The target was an HNH endonuclease, or one domain of it, with the sequence: MPIRPENRDRYPDNWPDISQHIRFDRAAGRCECVGECGRGTHPGRCPNFHDGEAYGTGSKVVLTTAHLNHQPEDCHPENLRAMCQGCHNAYDAAHRRQTRAETRRRAAENAGQLELPAA

The starting minibinder had the sequence: DYYDDYDYDDYDYNYYDLYKYIKSLEMYKQLYAKQKKKFKALLKKVKNGTAKSSEILALYEAMENIEVLEPRIIRYMRKIAKAKAKLKKKLQ

Folding the sequences together gives this model.
């Protein structure tokens, strides 16, 4: 997955080397998702291999490196997971949905507080 | 996939599939060779009594990686054989 321009400085200079090590040395070219994606497409570790055919769809698998806590600065190996694009996109989408819901809830709370008169 | 009916001029697609499978097989063989080298080095440490707990875990991970890569290599060898046979039949 491409790094968004606004996040580029949050990644270490050696990010390509880190990502390659996670995907191809530790993960041995296989997706490491064990259900974090929430898709329900695999009962255990995802069977998808880089350059292979995605389970079910047959689409080409491109392995990426995900940050489990969504913080690009945190490159400890335990926070990194090799994920096929399907699992990675689903994992990030769940986080974005939660973030939007929190933003909407806080905005509603602030609007309610502004409507209450000071006695 | 959607490409069941590409009979009209598909020599380039047949060669592309064969090329693609060969490149993938090469990558899986390289990953397999790295995992076997890692396994052998870690196994030596375990047998010598010098392995850390993290290295014992890494040994089991390398063994699992070898076990899943072996059938994938065989599968791609079979894909290449099928692609070669299909190409040979079309040239007759």

The site on the target comprised a helical stretch (Phe24 to Ala27), a short strand (Asp51 to Glu53) and loop residues including Ala28, Arg30, Phe49, His50 and Tyr55. All structures and effects described here were computed predictions, not measurements.

On the binder's first helix, Met27 lay against target His50 and Asp51, Tyr28 against Phe49, Leu31 against Phe24 and Gln35 against Ala28. On its second helix, Asn65 also met target Ala28, while Val68, Leu69 and Arg72 gathered around target Phe49, and Lys79 formed a salt bridge with target Glu53. Each trial was compared with the working design, the best binder up to that point.

When Q35R, N65L and R75K were introduced in trial 1, predicted binding was greatly weakened, and the starting design was retained. Binder Gln35 had hydrogen-bonded to the backbone of target Asp25 and, with Asn65, touched target Ala28, whereas binder Arg75 had no stable partner. The variant could not be placed reliably, so harm from losing the two amides was only an inference.

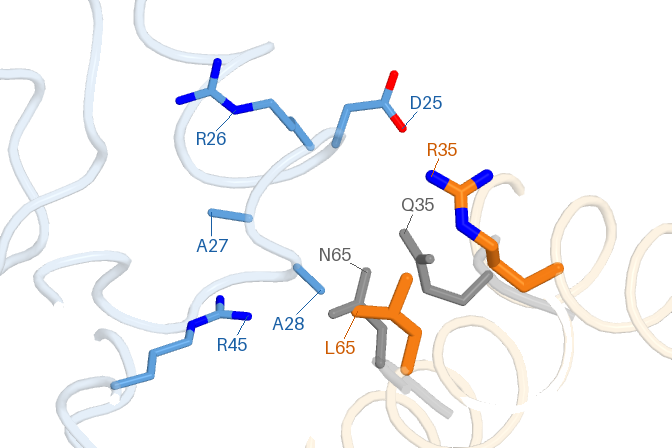
Binder substitutions N65L and Q35R near target Asp25, Arg26 and Ala28, with old side chains in gray, new ones in orange and target residues in blue. Each close-up shows one of several predicted models, with close polar atoms joined by dashes; the discussion ignores those that don't recur across predictions.

In trial 2, the computed interface for M27N with L69V was far worse than that of the working design. No dependable binding mode emerged. A polar replacement for binder Met27, beside target His50 and Asp51, and a shorter one for Leu69, beside target Phe49, may each have removed useful nonpolar surface.

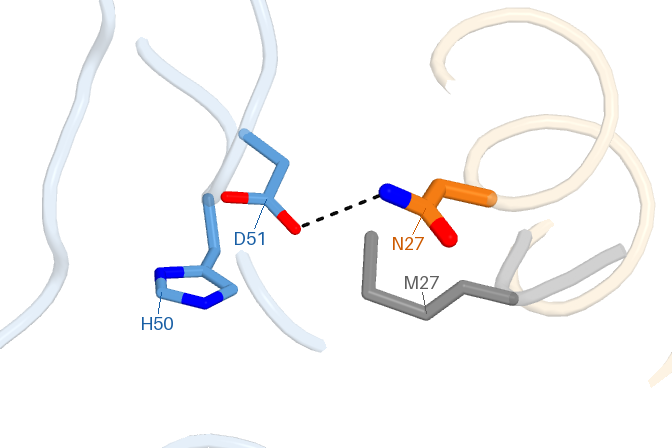
Binder substitution M27N beside target His50 and Asp51.

The binder bearing M27L and K34H, in trial 3, was predicted to engage the target far more tightly and became the working design. Binder Leu27 only grazed target His50 and Asp51, where methionine had rested. Binder Lys34 had scarcely reached target Asp25, whereas His34 lay against it and formed a hydrogen bond. That bond to the carboxylate was a plausible source of the gain, although neither substitution was tested alone.

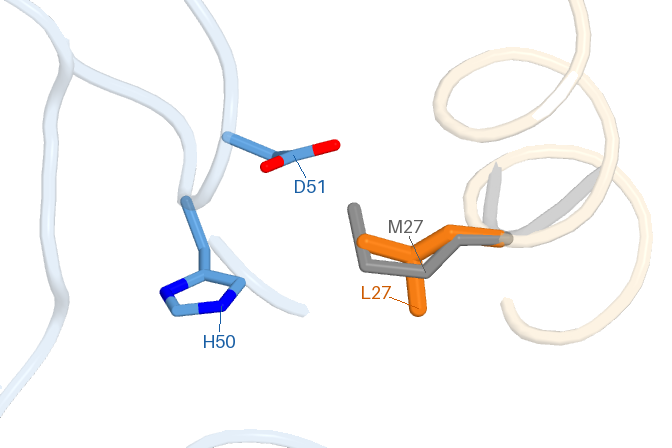
Binder substitution M27L beside target His50 and Asp51.

Introducing Q35R and K38M in trial 4 lowered the predicted affinity, and both were discarded. The binder adopted a different pose, in which Arg35 hydrogen-bonded to target Tyr55 in place of glutamine's contacts with target Asp25 and Ala28. Binder Lys38 had formed a salt bridge with that aspartate, while neutral Met38 found no lasting partner. Losing two polar links to one target residue probably contributed.

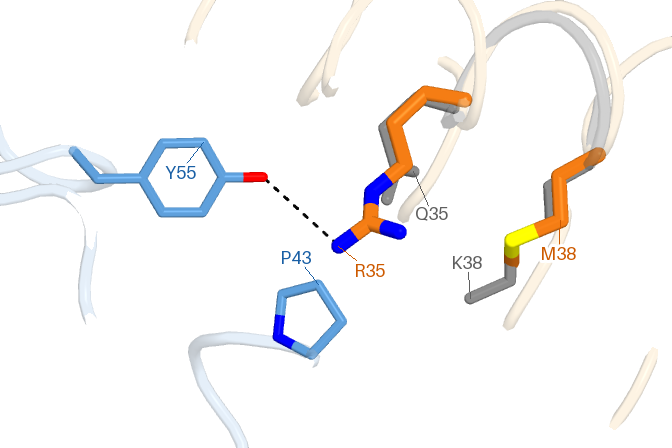
Binder substitutions Q35R and K38M with target Pro43 and Tyr55, the old binder overlaid on the new pose.

The trial 5 variant, L27E with R72A, was predicted to be strongly affinity-lowering and was set aside. It had no reliable pose. Glutamate at binder position 27 may have been repelled by target Asp51, and alanine removed most of the Arg72 side chain that had lain against target Phe49.

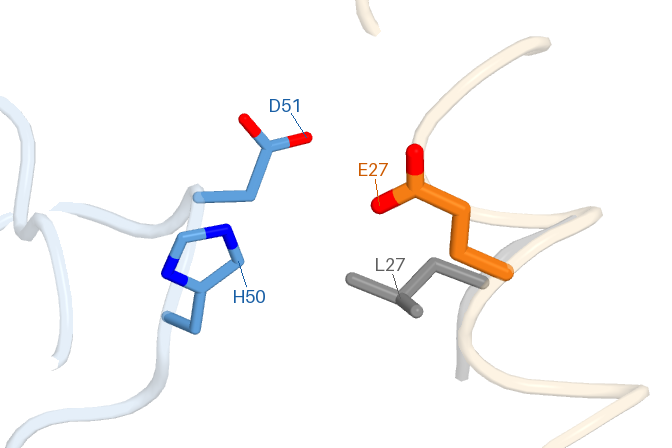
Binder substitution L27E near target His50 and Asp51, overlaid on the earlier design's pose.

When S24N, L69F and R75I were introduced in trial 6, modelled binding was much weaker. Binder Ser24 had hydrogen-bonded to target Asp51, Leu69 had contacted target Phe49, and Arg75 had brushed target Glu53. Phenylalanine may have been too bulky at position 69, but with three changes and no trustworthy pose, the cause remained open.

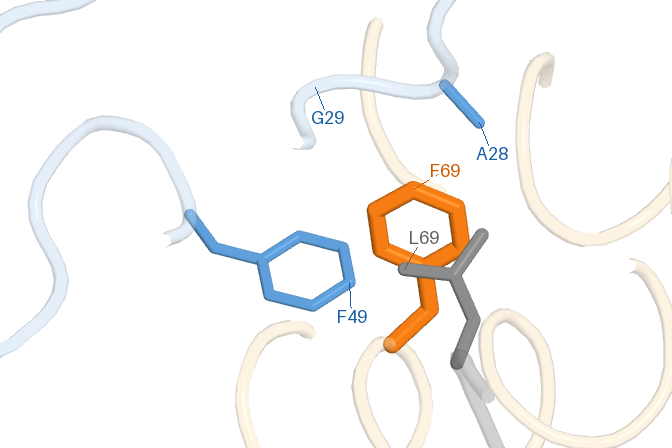
Binder substitution L69F beside target Ala28, Gly29 and Phe49.

In trial 7, the predicted interface for Y76K was far poorer than that of the working design. Binder Tyr76 had only skimmed target Asp51 and Gly52, so its contacts did not explain why the variant lacked a defined pose. The ring may have supported neighboring binder side chains, or a positive charge may have been unfavorable there.

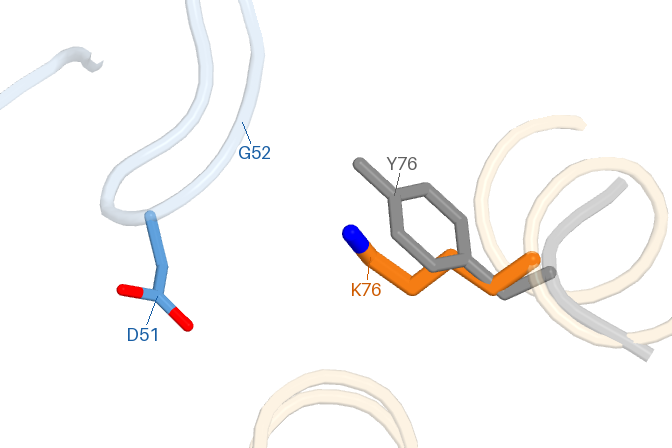
Binder substitution Y76K near target Asp51 and Gly52, overlaid on the earlier design's pose.

The binder bearing L27F and L69M, in trial 8, was expected to engage the target far less tightly. Its placement was uncertain. A rigid ring at binder position 27 may have crowded target His50 and Asp51, or flexible methionine may have fitted target Phe49 less well than branched Leu69 had.

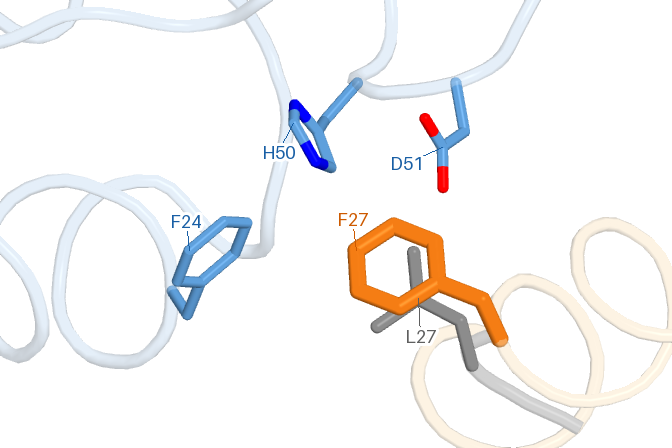
Binder substitution L27F beside target Phe24, His50 and Asp51.

Introducing L31D, N65Q and R72Y in trial 9 sharply lowered the computed affinity. Binder Leu31 had covered target Phe24, Asn65 had hydrogen-bonded to the backbone of target Arg26, and Arg72 had flanked target Phe49. The new contacts could not be assigned. A carboxylate facing a nonpolar ring was one likely liability, though the longer amide or the added tyrosine could also have mattered.

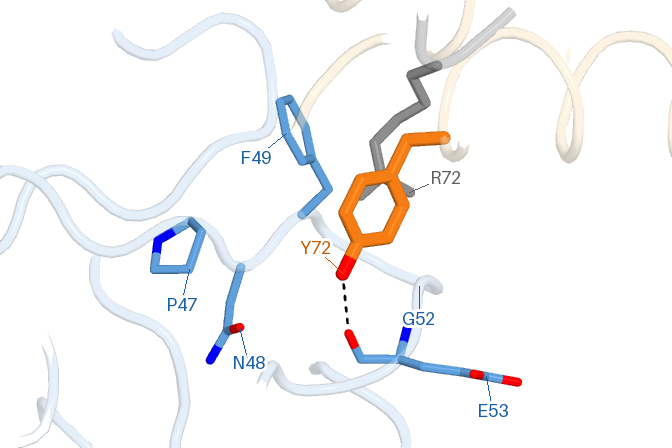
Binder substitution R72Y near target Pro47, Phe49 and Gly52.

The trial 10 variant, R72L with Y76W, was modelled as strongly affinity-lowering. It replaced binder residues beside target Phe49 and near target Asp51 and Gly52, and gave no credible pose. Together with trial 7, this suggested a preference for tyrosine at position 76, although the leucine could have been responsible here.

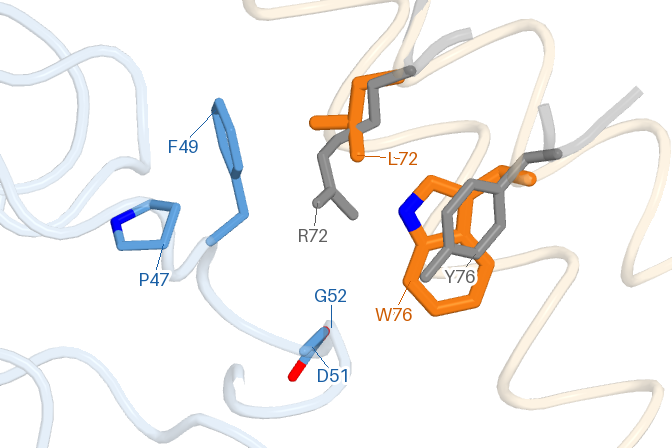
Binder substitutions R72L and Y76W near target Pro47, Phe49, Asp51 and Gly52.

When E26K was introduced in trial 11, predicted binding was essentially unchanged, and the substitution was not kept. Neither residue at binder position 26 held a target contact. Nearby, binder Lys23 gained a salt bridge with target Asp51 but also approached the like charge of target Lys60, and these effects may have cancelled.

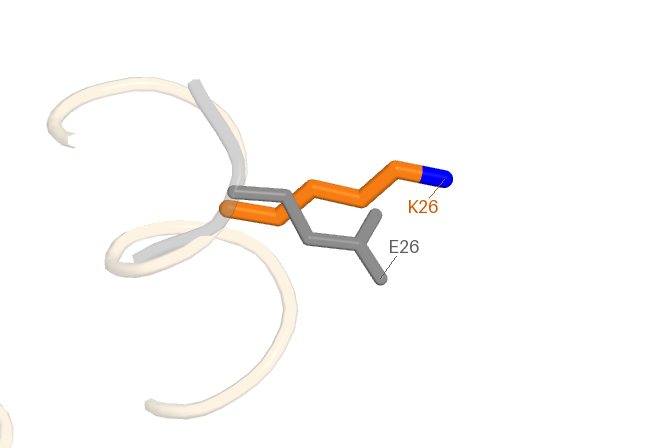
Binder substitution E26K, with no target residue close enough to be drawn.

In trial 12, the computed interface for R72N was better, and this variant became the working design. Binder Asn72 contacted target Phe49, as arginine had. Elsewhere, target Glu53 gained a salt bridge from binder Lys20 and both a hydrogen bond and packing from Tyr21, while binder His34 lost its packing against target Asp25. The compact amide may have let the first helix settle toward the target strand. Alanine, tyrosine and leucine had been tried here only alongside other changes, so the roles of size and polarity were unresolved.

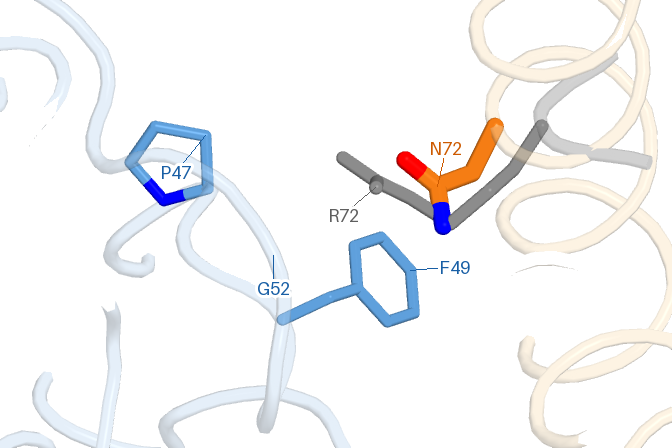
Binder substitution R72N beside target Pro47, Phe49 and Gly52.

The binder bearing D10P, Y21R and K86R, in trial 13, was predicted to engage the target less tightly and was dropped. Binder Arg21 formed a salt bridge with target Glu53, but Lys20 lost its own, and binder Arg75 lost hydrogen bonds to target Tyr55 and the Glu53 backbone. The new charge pair thus seemed to displace existing contacts. Binder positions 10 and 86 made no stable target contact, although proline could have disturbed the first helix.

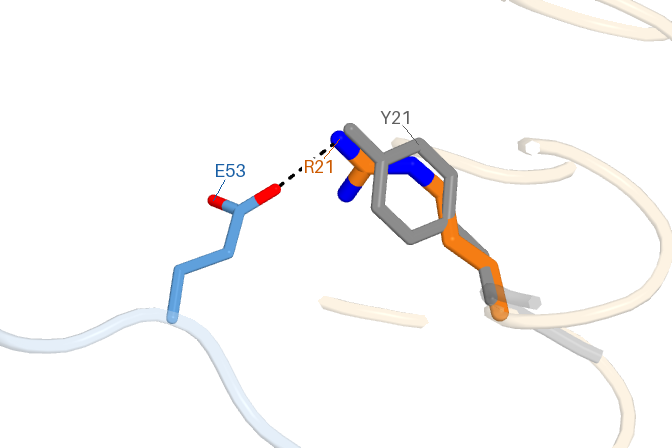
Binder substitution Y21R beside target Glu53.

Introducing K82R in trial 14 kept the predicted affinity about the same, and the working design stood. Neither side chain at this second-helix position engaged the target consistently, so a charge-conserving exchange presumably had little to alter.

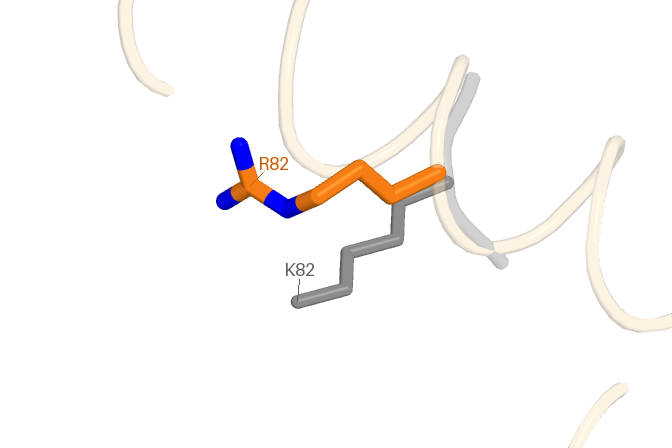
Binder substitution K82R, with no target residue near enough to be shown.

The trial 15 variant, combining S24A, E61R and V68A, was predicted to be affinity-enhancing and became the working design. Binder Ala24 rested against target Asp51, replacing serine's hydrogen bonds. Binder Arg61 lay along target Arg26, which glutamate had hardly reached; arginines can stack despite their like charges. Binder Ala68 kept valine's contact with target Arg30 but not with Phe49. Binder Tyr76 also settled onto target Gly52, while Arg75 lost its bond to the target Glu53 backbone. Smaller side chains may have allowed a closer fit, but no single substitution could be credited.

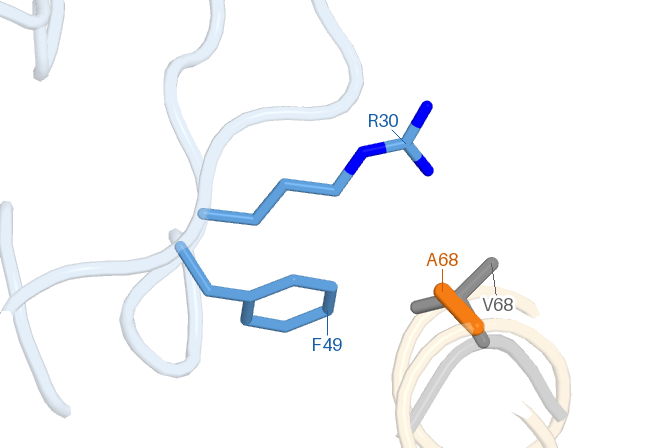
Binder substitution V68A beside target Arg30 and Phe49.

When Y28H was introduced in trial 16, modelled binding was weakened, and tyrosine was retained. Binder Tyr28 had touched target Phe49 and hydrogen-bonded to the backbone of both His50 and Gly52. Histidine preserved all but the Gly52 bond, suggesting that the longer reach of the tyrosine hydroxyl mattered.

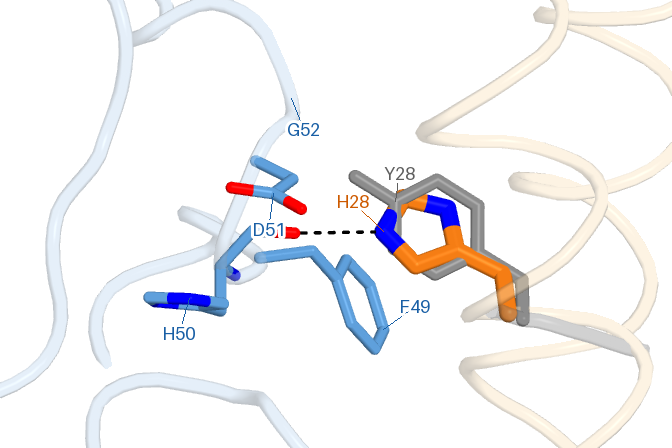
Binder substitution Y28H beside target Phe49, His50, Asp51 and Gly52.

In trial 17, the predicted interface for Y28V with L69E was far worse than that of the working design. The variant had no well-defined pose. Valine's side chain could not supply the hydrogen bonds of binder Tyr28, and glutamate put a charge where Leu69 had met target Phe49, so either could have undermined the fit around that ring.

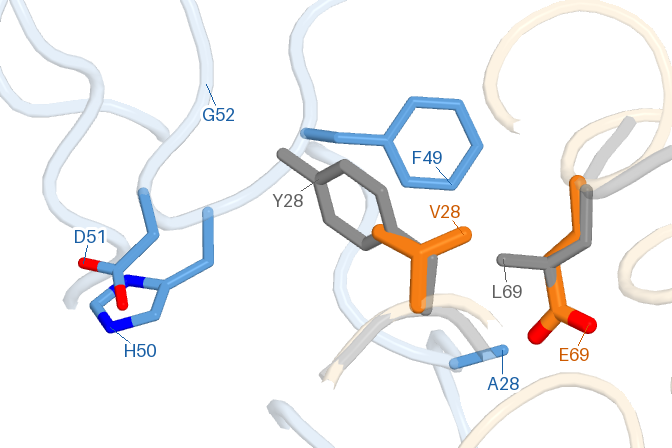
Binder substitutions Y28V and L69E near target Phe49, His50 and Gly52, overlaid on the earlier design's pose.

The binder bearing A68W, in trial 18, was expected to engage the target about as tightly as the working design and was not adopted. Binder Trp68 kept the contact with target Arg30 and extended to Pro47. The position evidently had room for a large ring, but the added contact brought no clear benefit.

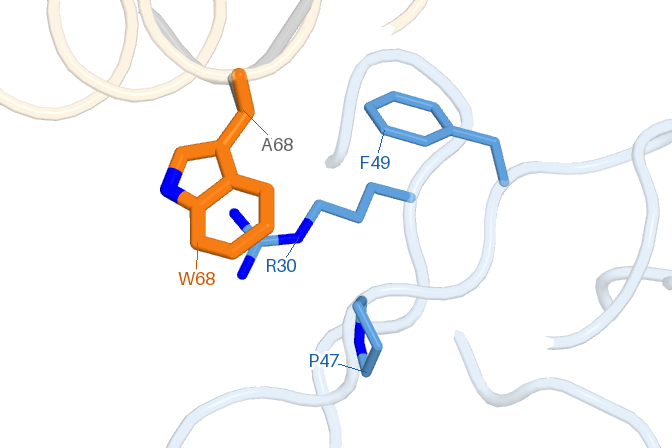
Binder substitution A68W beside target Arg30, Pro47 and Phe49.

Introducing Y21H and A68R in trial 19 greatly lowered the predicted affinity, and neither was kept. No reliable pose was obtained. Histidine may have failed to reach target Glu53 as binder Tyr21 had. Since tryptophan was tolerated at position 68, any harm from arginine more plausibly reflected its charge near target Arg30 than its size.

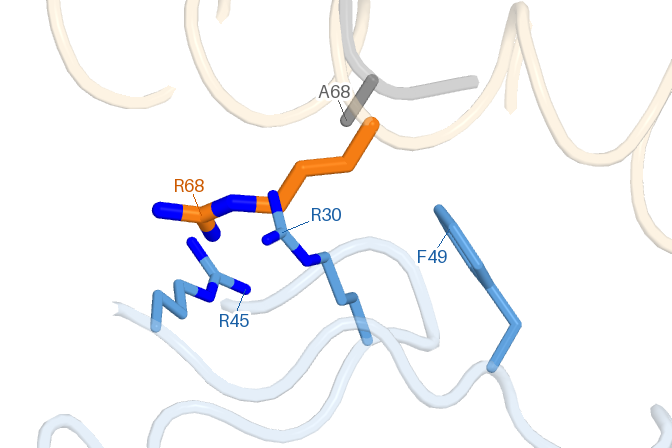
Binder substitution A68R near target Arg30, Arg45 and Phe49, overlaid on the earlier design's pose.

The best design overall came from trial 15, carried S24A, M27L, K34H, E61R, V68A and R72N, and had a confidently predicted interface that was far better than the starting one. Its sequence was: DYYDDYDYDDYDYNYYDLYKYIKALELYKQLYAHQKKKFKALLKKVKNGTAKSSEILALYRAMENIEALEPNIIRYMRKIAKAKAKLKKKLQ

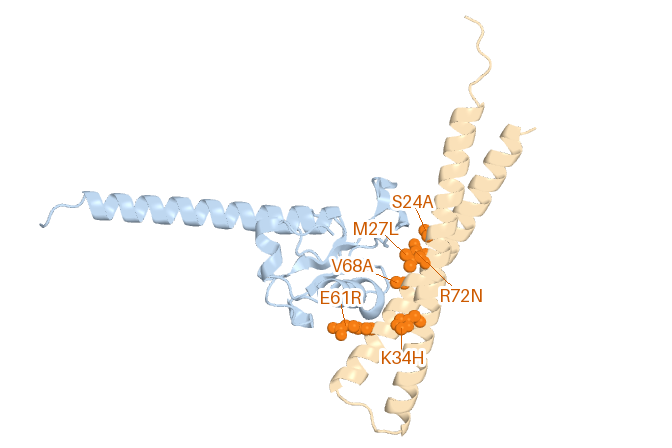
The whole final complex, with the target in pale blue, the binder in pale orange and side chains that differ from the start as orange spheres.

Overall, the predictions favored uncharged side chains against the target's two phenylalanines: binder Tyr28, Leu69 and Asn72 around Phe49, and binder Leu31 on Phe24. Single substitutions supported tyrosine over histidine at position 28, where it also bonded to the target backbone, asparagine over arginine at 72, and tyrosine over lysine at 76, beside target Gly52. Leucine at 27, alanine at 24 and 68, and arginine at 61 were favored only in combinations.

The predictions also favored polar partners for two acidic target residues. Asp25 was met by binder His34, Gln35 and Lys38, and Glu53 by binder Lys20, Tyr21 and Lys79, with Tyr76 bonding to its backbone. Binder Asn65 and Arg75 added hydrogen bonds to the target's Arg26 backbone and Tyr55, respectively. On the weaker evidence of combined substitutions, the changes to avoid were acidic residues at binder positions 27, 31 and 69, arginine at 21, 35 or 68, and exchanging Leu69 for a shorter, bulkier or more flexible side chain.